Target, a winged helix-turn-helix transcriptional regulator from the Terrabacteria group: MDLKLKEIKDAFLLQLYEISKLKMVGYIASFIQGEDAFLLRLYLNNEMNPKQLAEELNITKGRVTALINSLKRKNYINISPNNLDKRSIIISLNDNGKNYLEEKLDVSNKYFDNVFTVLGEEDATNLLNTIKRVLIKIKEASL

Starting design, a 63-residue minibinder: MTKKQKKAKAFLEFPEFLDALLKLVRYLIESKDEDDDKIARMTKKVLKRLEELIDAVEDYMNA

Modelled complex:
């Protein structure tokens, strides 16, 4: 690997490490695990059973049960019997859960709008074009 | 999927990609003894998540 390219890679990794320490990483993490991630899976798939949720979230069955109990207490989900398998349950969003999730997604969209406003058109365009080129190069290299 | 659900999918894929990327970065910076097989697995996950993110965004924008 070219020495200049190695220096750029190392500087890029250090910059990403500094980004990883920002408070915004905690906000982002709420969408990949926990209650918000659970609700988001129901929003995308309409109905799920506990086994599907454990698999989608990569968590234990006991953790799924704890999340179900918490979200039911918050009145964000409905639980109903599975008509095809009486031993299992079906979990879905109710109106409160859907409204909560859609509001949170709207807040996230406004956050990204603000980020791009701070970047401005020139920097935002350069970022977009660089990401497009990265994807093309990665696909061509079969990585 | 509705247009709203496609937008929500794209919003899911961004934090999934970012989480995979930042975990790899933290491992590379903080690890004393880097395991080449672990680095390869983490890198593959990052690239898969990037592809899924771009696909989800394109699906939303074409809706």
């Amino acid at each position: 690997m070219d020495l200049k390219l190695k220096e750029i890679k190392d500087a890029f990794l250090l910059q990403l490490y500094e980004i990883s320490k920002l408070k915004m990483v905690g906000y982002i993490a709420s969408f990949i695990q926990g209650e918000d991630a659970f609700l988001l899976r129901l929003y995308l798939n309409n109905e799920m059973n506990p086994k599907q949720l454990a698999e989608e979230l990569n968590i234990t069955k006991g953790r799924v049960t704890a999340l179900i109990n918490s979200l039911k207490r918050k009145n964000y989900i409905n639980i109903s019997p599975n008509n095809l398998d009486k031993r299992s349950i079906i979990i879905s969003l109710n109106d409160n859960g859907k409204n909560y999730l859609e509001e949170k997604l709207d807040v996230s969209n406004k956050y990204f709008d603000n980020v791009f406003t701070v970047l401005g058109e020139e920097d935002a365009t350069n970022l977009l074009n660089t990401i497009k080129r990265v994807l093309i190069k990665i696909k061509e290299a079969s990585l | 999927m509705t247009k709203k659900q496609k937008k929500a999918k794209a919003f899911l894929e961004f934090p999934e990609f970012l989480d995979a990327l930042l975990k790899l970065v933290r491992y590379l910076i903080e690890s004393k003894d880097e395991d080449d097989d672990k680095i390869a697995r983490m890198t593959k996950k990052v690239l898969k998540r990037l592809e899924e993110l771009i696909d989800a965004v394109e699906d939303y924008m074409n809706a």

The site is a mostly helical, largely hydrophobic surface of the target, running from Leu13 to Asn46 and taking in a later stretch from Glu102 to Asn109. The binder meets it chiefly with its first helix. All structures and binding outcomes here are computed, not measured. Each step makes two binder mutations in the reference, meaning the best design so far, and is judged against it.

Does binding survive Pro15Val/Glu30Phe intact? Binder Pro15 rests against target Ile28, Phe31 and Ile32, while Glu30 lies on target Tyr17 and hydrogen-bonds to it.

Result: Yes, and predicted binding improves greatly, so this becomes the reference. Val15 keeps both isoleucine contacts, Phe30 packs on Tyr17, and binder Phe11 gains target Ile28, Phe31 and Ser108. Removing a proline may steady the helix, and an aromatic ring may suit the tyrosine, but the two effects cannot be separated.

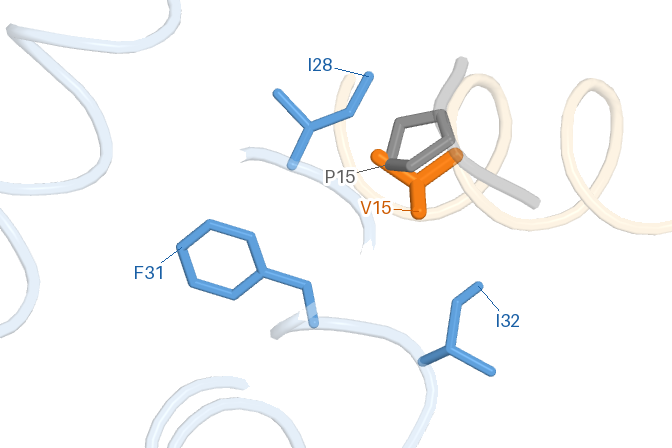
Pro15Val beside target Ile28, Phe31 and Ile32, with the old side chain gray, the new one orange and target residues blue. The close-ups each come from a single predicted structure, whose polar contacts are dashed; the description keeps to bonds found in a majority of the models.

Will Ala8Leu/Ile29Val let the binder engage the target more strongly? Ala8 sits against target Tyr43, and Ile29 covers target Leu13, Leu14 and Tyr17.

Result: No, far less strongly in the prediction. Leu8 adds target Leu105, but binder Gln5 loses its hydrogen bonds to the target, and Val29 only grazes the two leucines. Leu8 may crowd its neighbours, while valine seems too short for its patch.

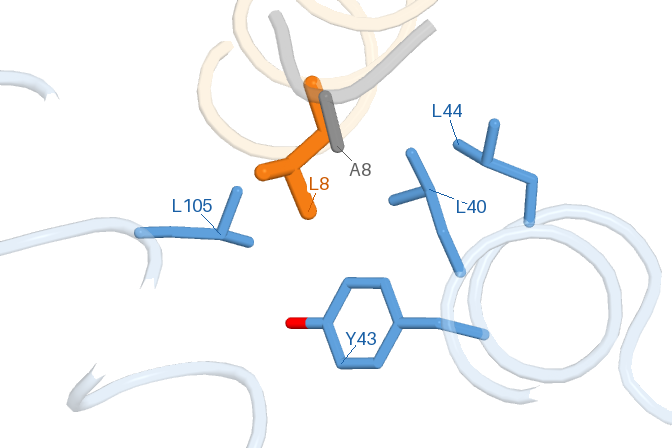
Ala8Leu with target Leu40, Tyr43, Leu44 and Leu105.

Is binding impaired by Lys4Glu/Phe30Leu? Lys4 forms a salt bridge with target Glu102, and Phe30 lies against target Tyr17.

Result: Yes, the model has it impaired. The salt bridge disappears and Leu30 hardly reaches Tyr17. Placing an acid near Glu102 and giving up the ring could each contribute.

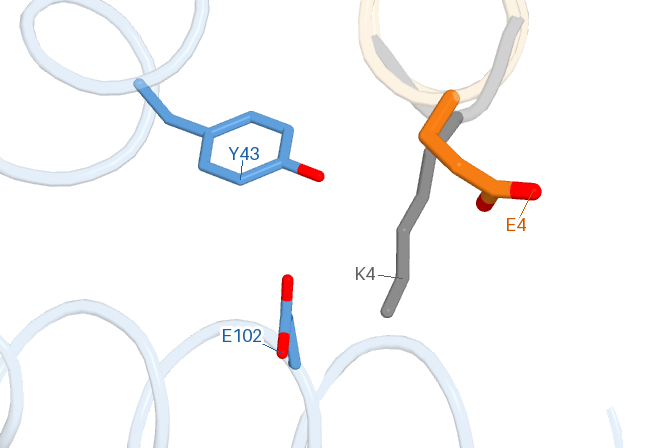
Lys4Glu with target Tyr43 and Glu102.

If Leu18Arg/Leu28Pro were made, would binding to the target suffer? Binder Leu18 touches target Val25, and binder Leu28 touches target Leu13.

Result: Yes, predicted binding would suffer badly. Arg18 reaches target Val25 and Ile28, bringing a charge to a nonpolar surface. Pro28 makes no lasting contact and, lacking a backbone NH, probably strains the helix.

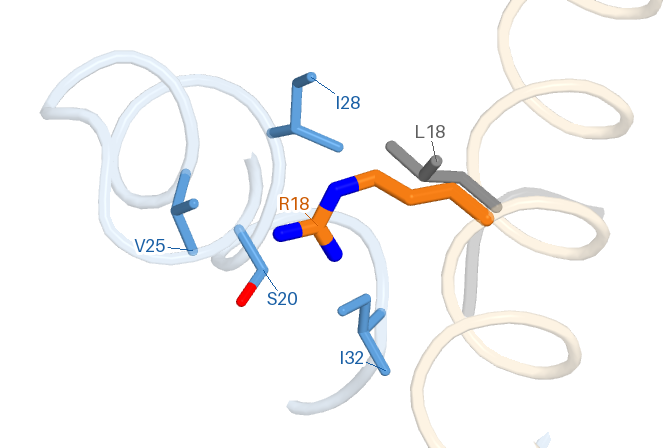
Leu18Arg with target Ser20, Val25, Ile28 and Ile32.

Categorise Asp19Thr/Phe30Met: affinity-enhancing, affinity-reducing, or affinity-neutral. Asp19 leans on target Ile32, and Phe30 on target Tyr17.

Result: Predicted to be strongly affinity-reducing. Thr19 only brushes Ile32, Met30 makes no consistent contact, and binder Val25 also loses Tyr17. Uncovering that tyrosine is a plausible cost, though threonine's weaker taste for helices may add to it.

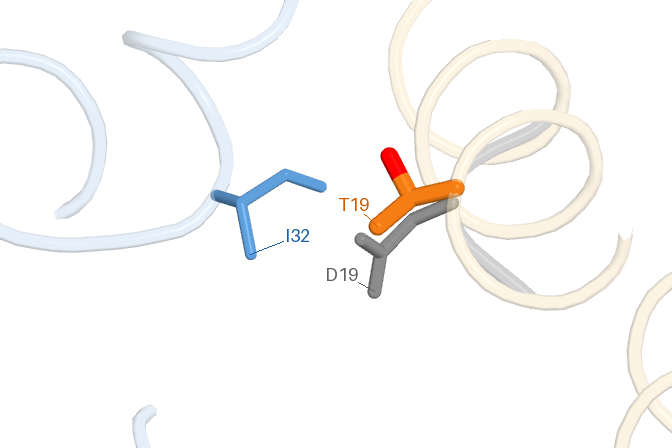
Asp19Thr with target Ile32.

Does binding survive Arg26Lys/Ile29Ser intact? Arg26 packs against target Tyr17 and hydrogen-bonds to target Ser20, while Ile29 spans target Leu13, Leu14 and Tyr17.

Result: No, modelled binding weakens. Neither new residue holds on to the target. Lysine keeps the charge without arginine's flat, hydrogen-bonding end, and serine is probably too small and polar for the leucine patch.

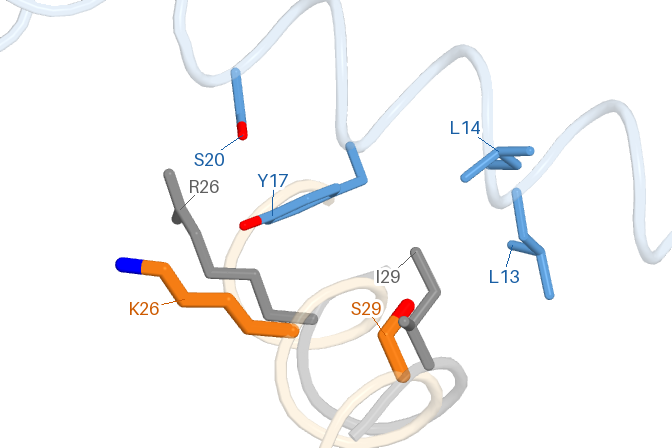
Ile29Ser and Arg26Lys with target Leu13, Leu14, Tyr17 and Ser20.

Will Leu12Ala/Val15Ser let the binder engage the target more strongly? Leu12 contacts target Leu40 and Arg41, and Val15 contacts target Ile28 and Ile32.

Result: No, the predicted grip is much weaker. Ala12 keeps only Leu40. Ser15 retains both isoleucines and hydrogen-bonds to the backbone of Ile28, but binder Phe11 loses target Ile28 and Phe31. The new bond apparently cannot repay the lost hydrophobic packing.

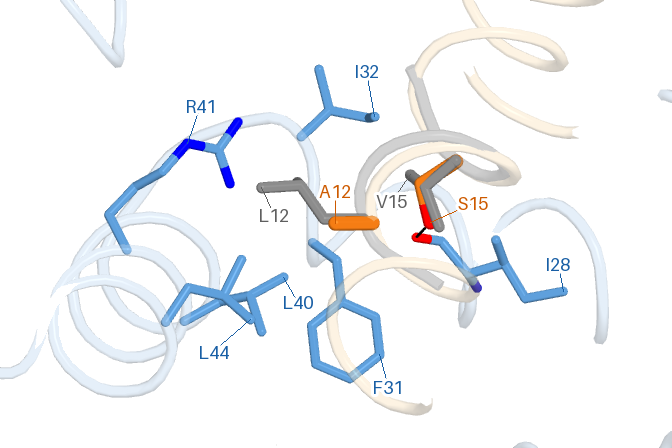
Val15Ser and Leu12Ala with target Ile28, Phe31, Ile32, Leu40, Arg41 and Leu44.

Is binding impaired by Leu12Ile/Phe14Asn? Leu12 rests on target Leu40 and Arg41, and Phe14 on target Phe112.

Result: Yes, severely, by prediction. Ile12 loses Arg41, and Asn14 has no regular partner on the target. Branching closer to the backbone may spoil the fit at 12, while the small amide at 14 gives up an aromatic contact.

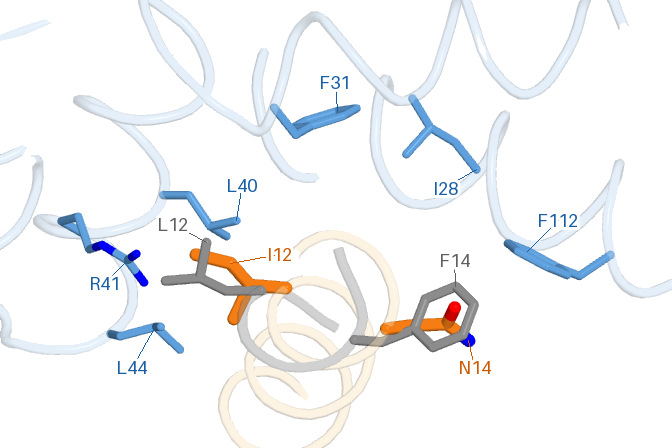
Leu12Ile and Phe14Asn with target Ile28, Phe31, Leu40, Arg41, Leu44 and Phe112.

If Phe11Leu/Leu22Val were made, would binding to the target suffer? Phe11 bridges target Ile28, Phe31, Leu105 and Ser108, and Leu22 touches target Ser20.

Result: Yes, binding would be expected to suffer. Val22 still meets Ser20, but Leu11 keeps only Phe31. Leucine likely cannot span the target's helices as the ring does.

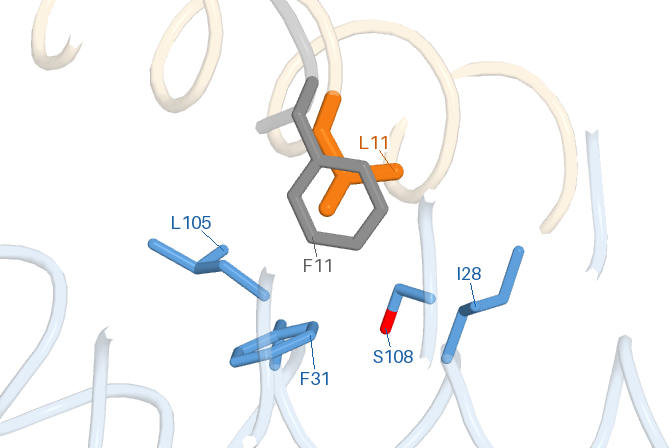
Phe11Leu with target Ile28, Phe31, Leu105 and Ser108.

Categorise Lys4Arg/Leu12Phe: does it enhance affinity, reduce it, or leave it alone? Lys4 pairs with target Glu102, and Leu12 lies on target Leu40 and Arg41.

Result: Affinity-reducing, as computed. Arg4 forms salt bridges with target Glu102 and Asp106, and Phe12 adds target Leu44, so their own contacts do not explain the decline. Further along, binder Leu18 loses target Val25 and binder Val25 loses target Tyr17, perhaps because the bulkier residues shift the helix.

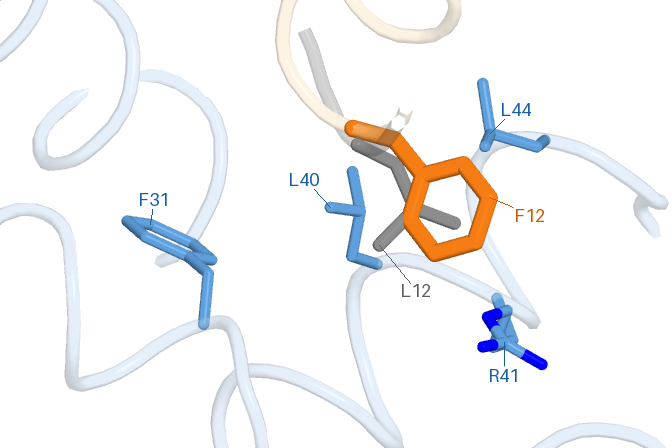
Leu12Phe with target Phe31, Leu40, Arg41 and Leu44.

Does binding survive Val15Ala/Ala63Ser intact? Val15 sits against target Ile28 and Ile32, while Ala63, at the binder's tail, makes no lasting target contact.

Result: Yes, predicted binding is about the same, and the reference stays. Ala15 keeps only Ile32, which binder Glu16 now also touches, and Ser63 remains off the interface. Valine's extra bulk seems dispensable here.

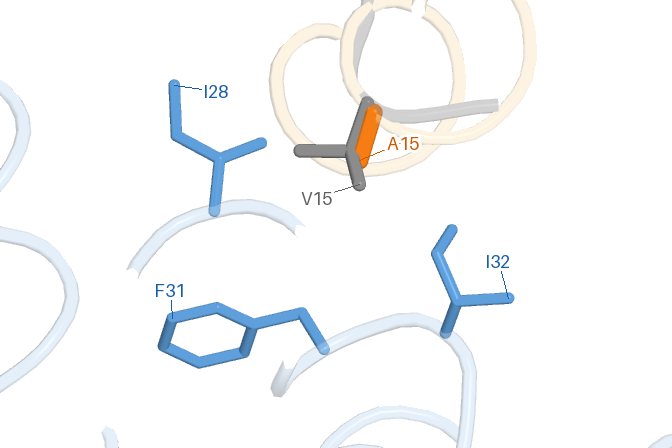
Val15Ala with target Ile28, Phe31 and Ile32.

Will Leu22Phe/Ile29Leu let the binder engage the target more strongly? Leu22 touches just target Ser20, and Ile29 covers target Leu13, Leu14 and Tyr17.

Result: Yes, more strongly in the model, and both mutations join the reference. Phe22 reaches target Ile19, Ser20 and Val25, while Leu29 keeps all three of its predecessor's partners. The ring probably fills spare room and leucine may suit the helix better, though neither is tested alone.

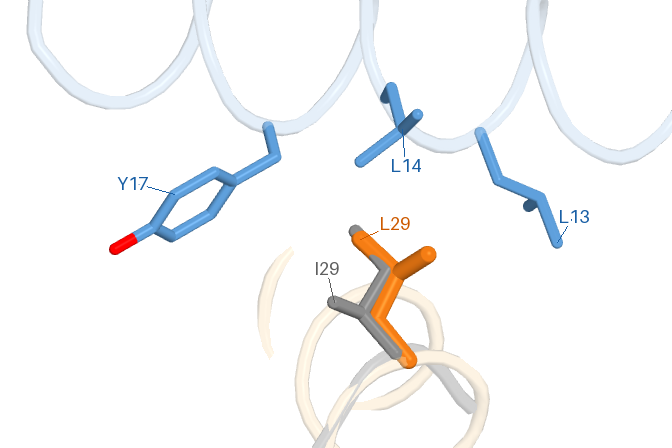
Ile29Leu with target Leu13, Leu14 and Tyr17.

Is binding impaired by Gln5Asn/Phe22Ser? Gln5 packs on target Tyr43 and hydrogen-bonds to its backbone and to target Asn46. Phe22 covers target Ile19, Ser20 and Val25.

Result: Yes, predicted binding drops sharply. Asn5, one carbon shorter, makes neither hydrogen bond, and Ser22 loses its hold on the target. Both side chains appear to lack the necessary reach.

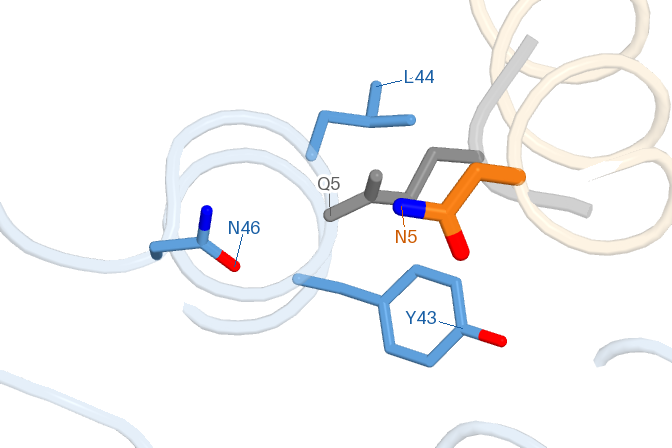
Gln5Asn with target Tyr43, Leu44 and Asn46.

If Gln5Ile/Val15Ile were made, would binding to the target suffer? Gln5 hydrogen-bonds to target Asn46 and the Tyr43 backbone, and Val15 meets target Ile28 and Ile32.

Result: Yes, computed binding would suffer. Ile5 still packs on Tyr43, but its side chain cannot hydrogen-bond. Ile15 adds target Phe31, which apparently does not compensate and may itself crowd the spot.

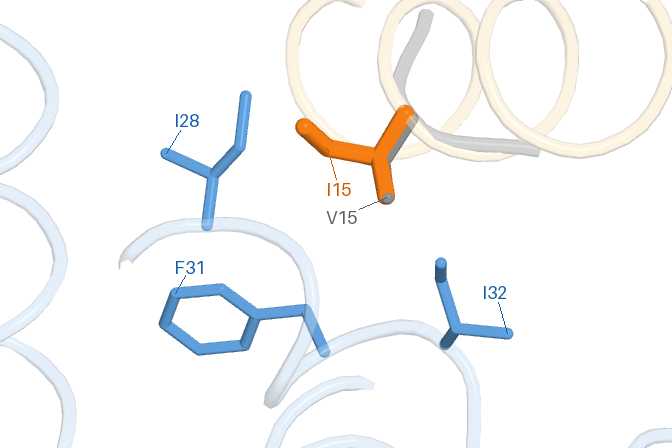
Val15Ile with target Ile28, Phe31 and Ile32.

Categorise Val15Met/Phe22Arg as enhancing, reducing or neutral for affinity. Val15 contacts target Ile28 and Ile32, and Phe22 contacts target Ile19, Ser20 and Val25.

Result: Greatly affinity-reducing in the prediction. Met15 keeps both partners, but Arg22 retains only Ser20. Trading a ring for a charge beside nonpolar residues is the likelier cause, though methionine's length may also matter.

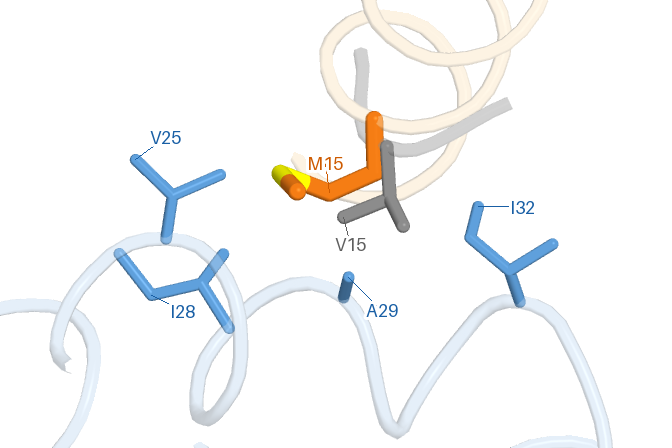
Val15Met with target Val25, Ile28, Ala29 and Ile32.

Does binding survive Lys4Leu/Phe30Tyr intact? Lys4 makes its salt bridge with target Glu102, and Phe30 packs against target Tyr17.

Result: No, it is predicted to weaken. Tyr30 preserves the ring contact, whereas Leu4 merely skims target Tyr43 and Glu102. That points toward the lost salt bridge, without ruling out a cost from the added hydroxyl.

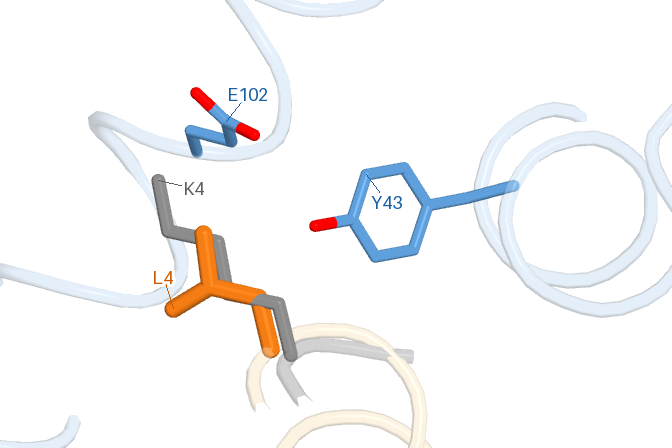
Lys4Leu with target Tyr43 and Glu102.

Will Leu12Ile/Leu29Phe let the binder engage the target more strongly? Leu12 touches target Leu40 and Arg41, and Leu29 touches target Leu13, Leu14 and Tyr17.

Result: No, modelled binding is far weaker. Ile12 exchanges Arg41 for target Phe31, Phe29 loses Tyr17, and binder Leu28 comes away from Leu13. Both designs containing Ile12 fare badly, suggesting a poor fit, and the ring at 29 may be too bulky.

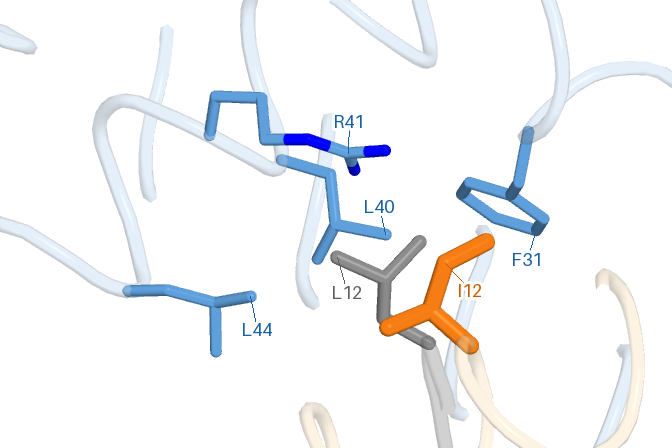
Leu12Ile with target Phe31, Leu40, Arg41 and Leu44.

Is binding impaired by Phe22Leu/Leu29Val? Phe22 lies across target Ile19, Ser20 and Val25, and Leu29 across target Leu13, Leu14 and Tyr17.

Result: Yes, it is expected to be impaired. Leu22 keeps only Ser20, and both Val29 and binder Arg26 are left out of touch with Tyr17. Smaller side chains probably leave this end of the site underfilled.

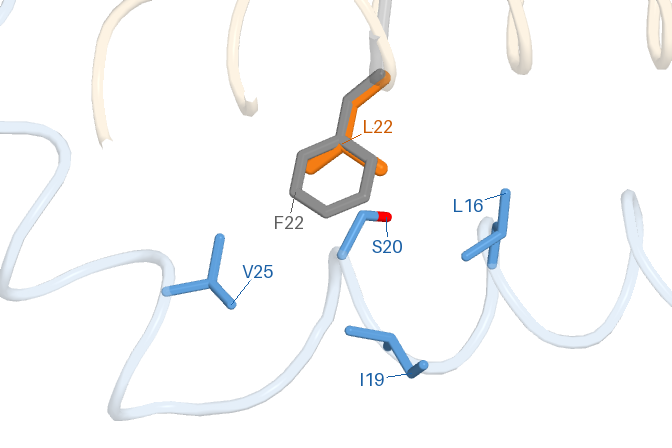
Phe22Leu with target Leu16, Ile19, Ser20 and Val25.

If Lys7Phe/Phe11Val were made, would binding to the target suffer? Lys7 just grazes target Asn109, while Phe11 nestles among target Ile28, Phe31, Leu105 and Ser108.

Result: Yes, the prediction is that it would. Phe7 packs on Leu105 and Asn109, but Val11 loses Ile28 and Ser108. A ring one turn away seems no substitute for the one at 11.

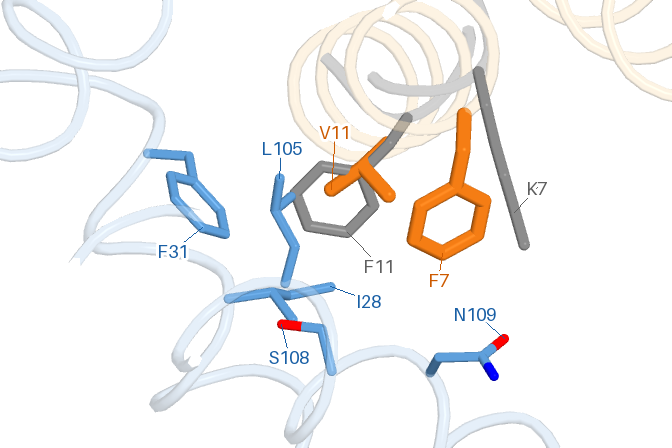
Phe11Val and Lys7Phe with target Ile28, Phe31, Leu105, Ser108 and Asn109.

The best design overall carries Pro15Val/Leu22Phe/Ile29Leu/Glu30Phe. It has a confidently modelled interface and is predicted to bind far better than the start.

Final design: MTKKQKKAKAFLEFVEFLDALFKLVRYLLFSKDEDDDKIARMTKKVLKRLEELIDAVEDYMNA

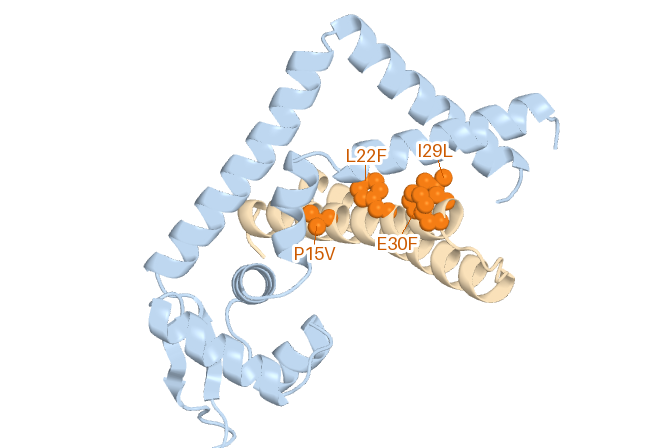
The whole final complex, with the target pale blue, the binder pale orange and side chains that differ from the start as orange spheres.

For this target, the predictions favor an unbroken helix with a well-fitted hydrophobic face, though paired mutations make each position's preference an inference. They favor phenylalanine at binder position 11, between target Ile28, Phe31, Leu105 and Ser108; at 22, over target Ile19, Ser20 and Val25; and at 30, against target Tyr17. Leucine suits position 12, on target Leu40 and Arg41, and position 29, on target Leu13, Leu14 and Tyr17. Small nonpolar residues suit the spots between: alanine at 8, and valine or alanine at 15. Binder Arg26 adds cover for Tyr17, and at the other end Lys4 pairs with target Glu102 while Gln5 hydrogen-bonds to target Asn46 and the Tyr43 backbone.

The predictions argue against proline within this helix, charged or small polar residues on the hydrophobic patches, shrinking the aromatic side chains, and giving up the polar links at 4 and 5. Extra bulk at 8, 12 or 15 is also best treated with caution, since it can add contacts without improving predicted binding.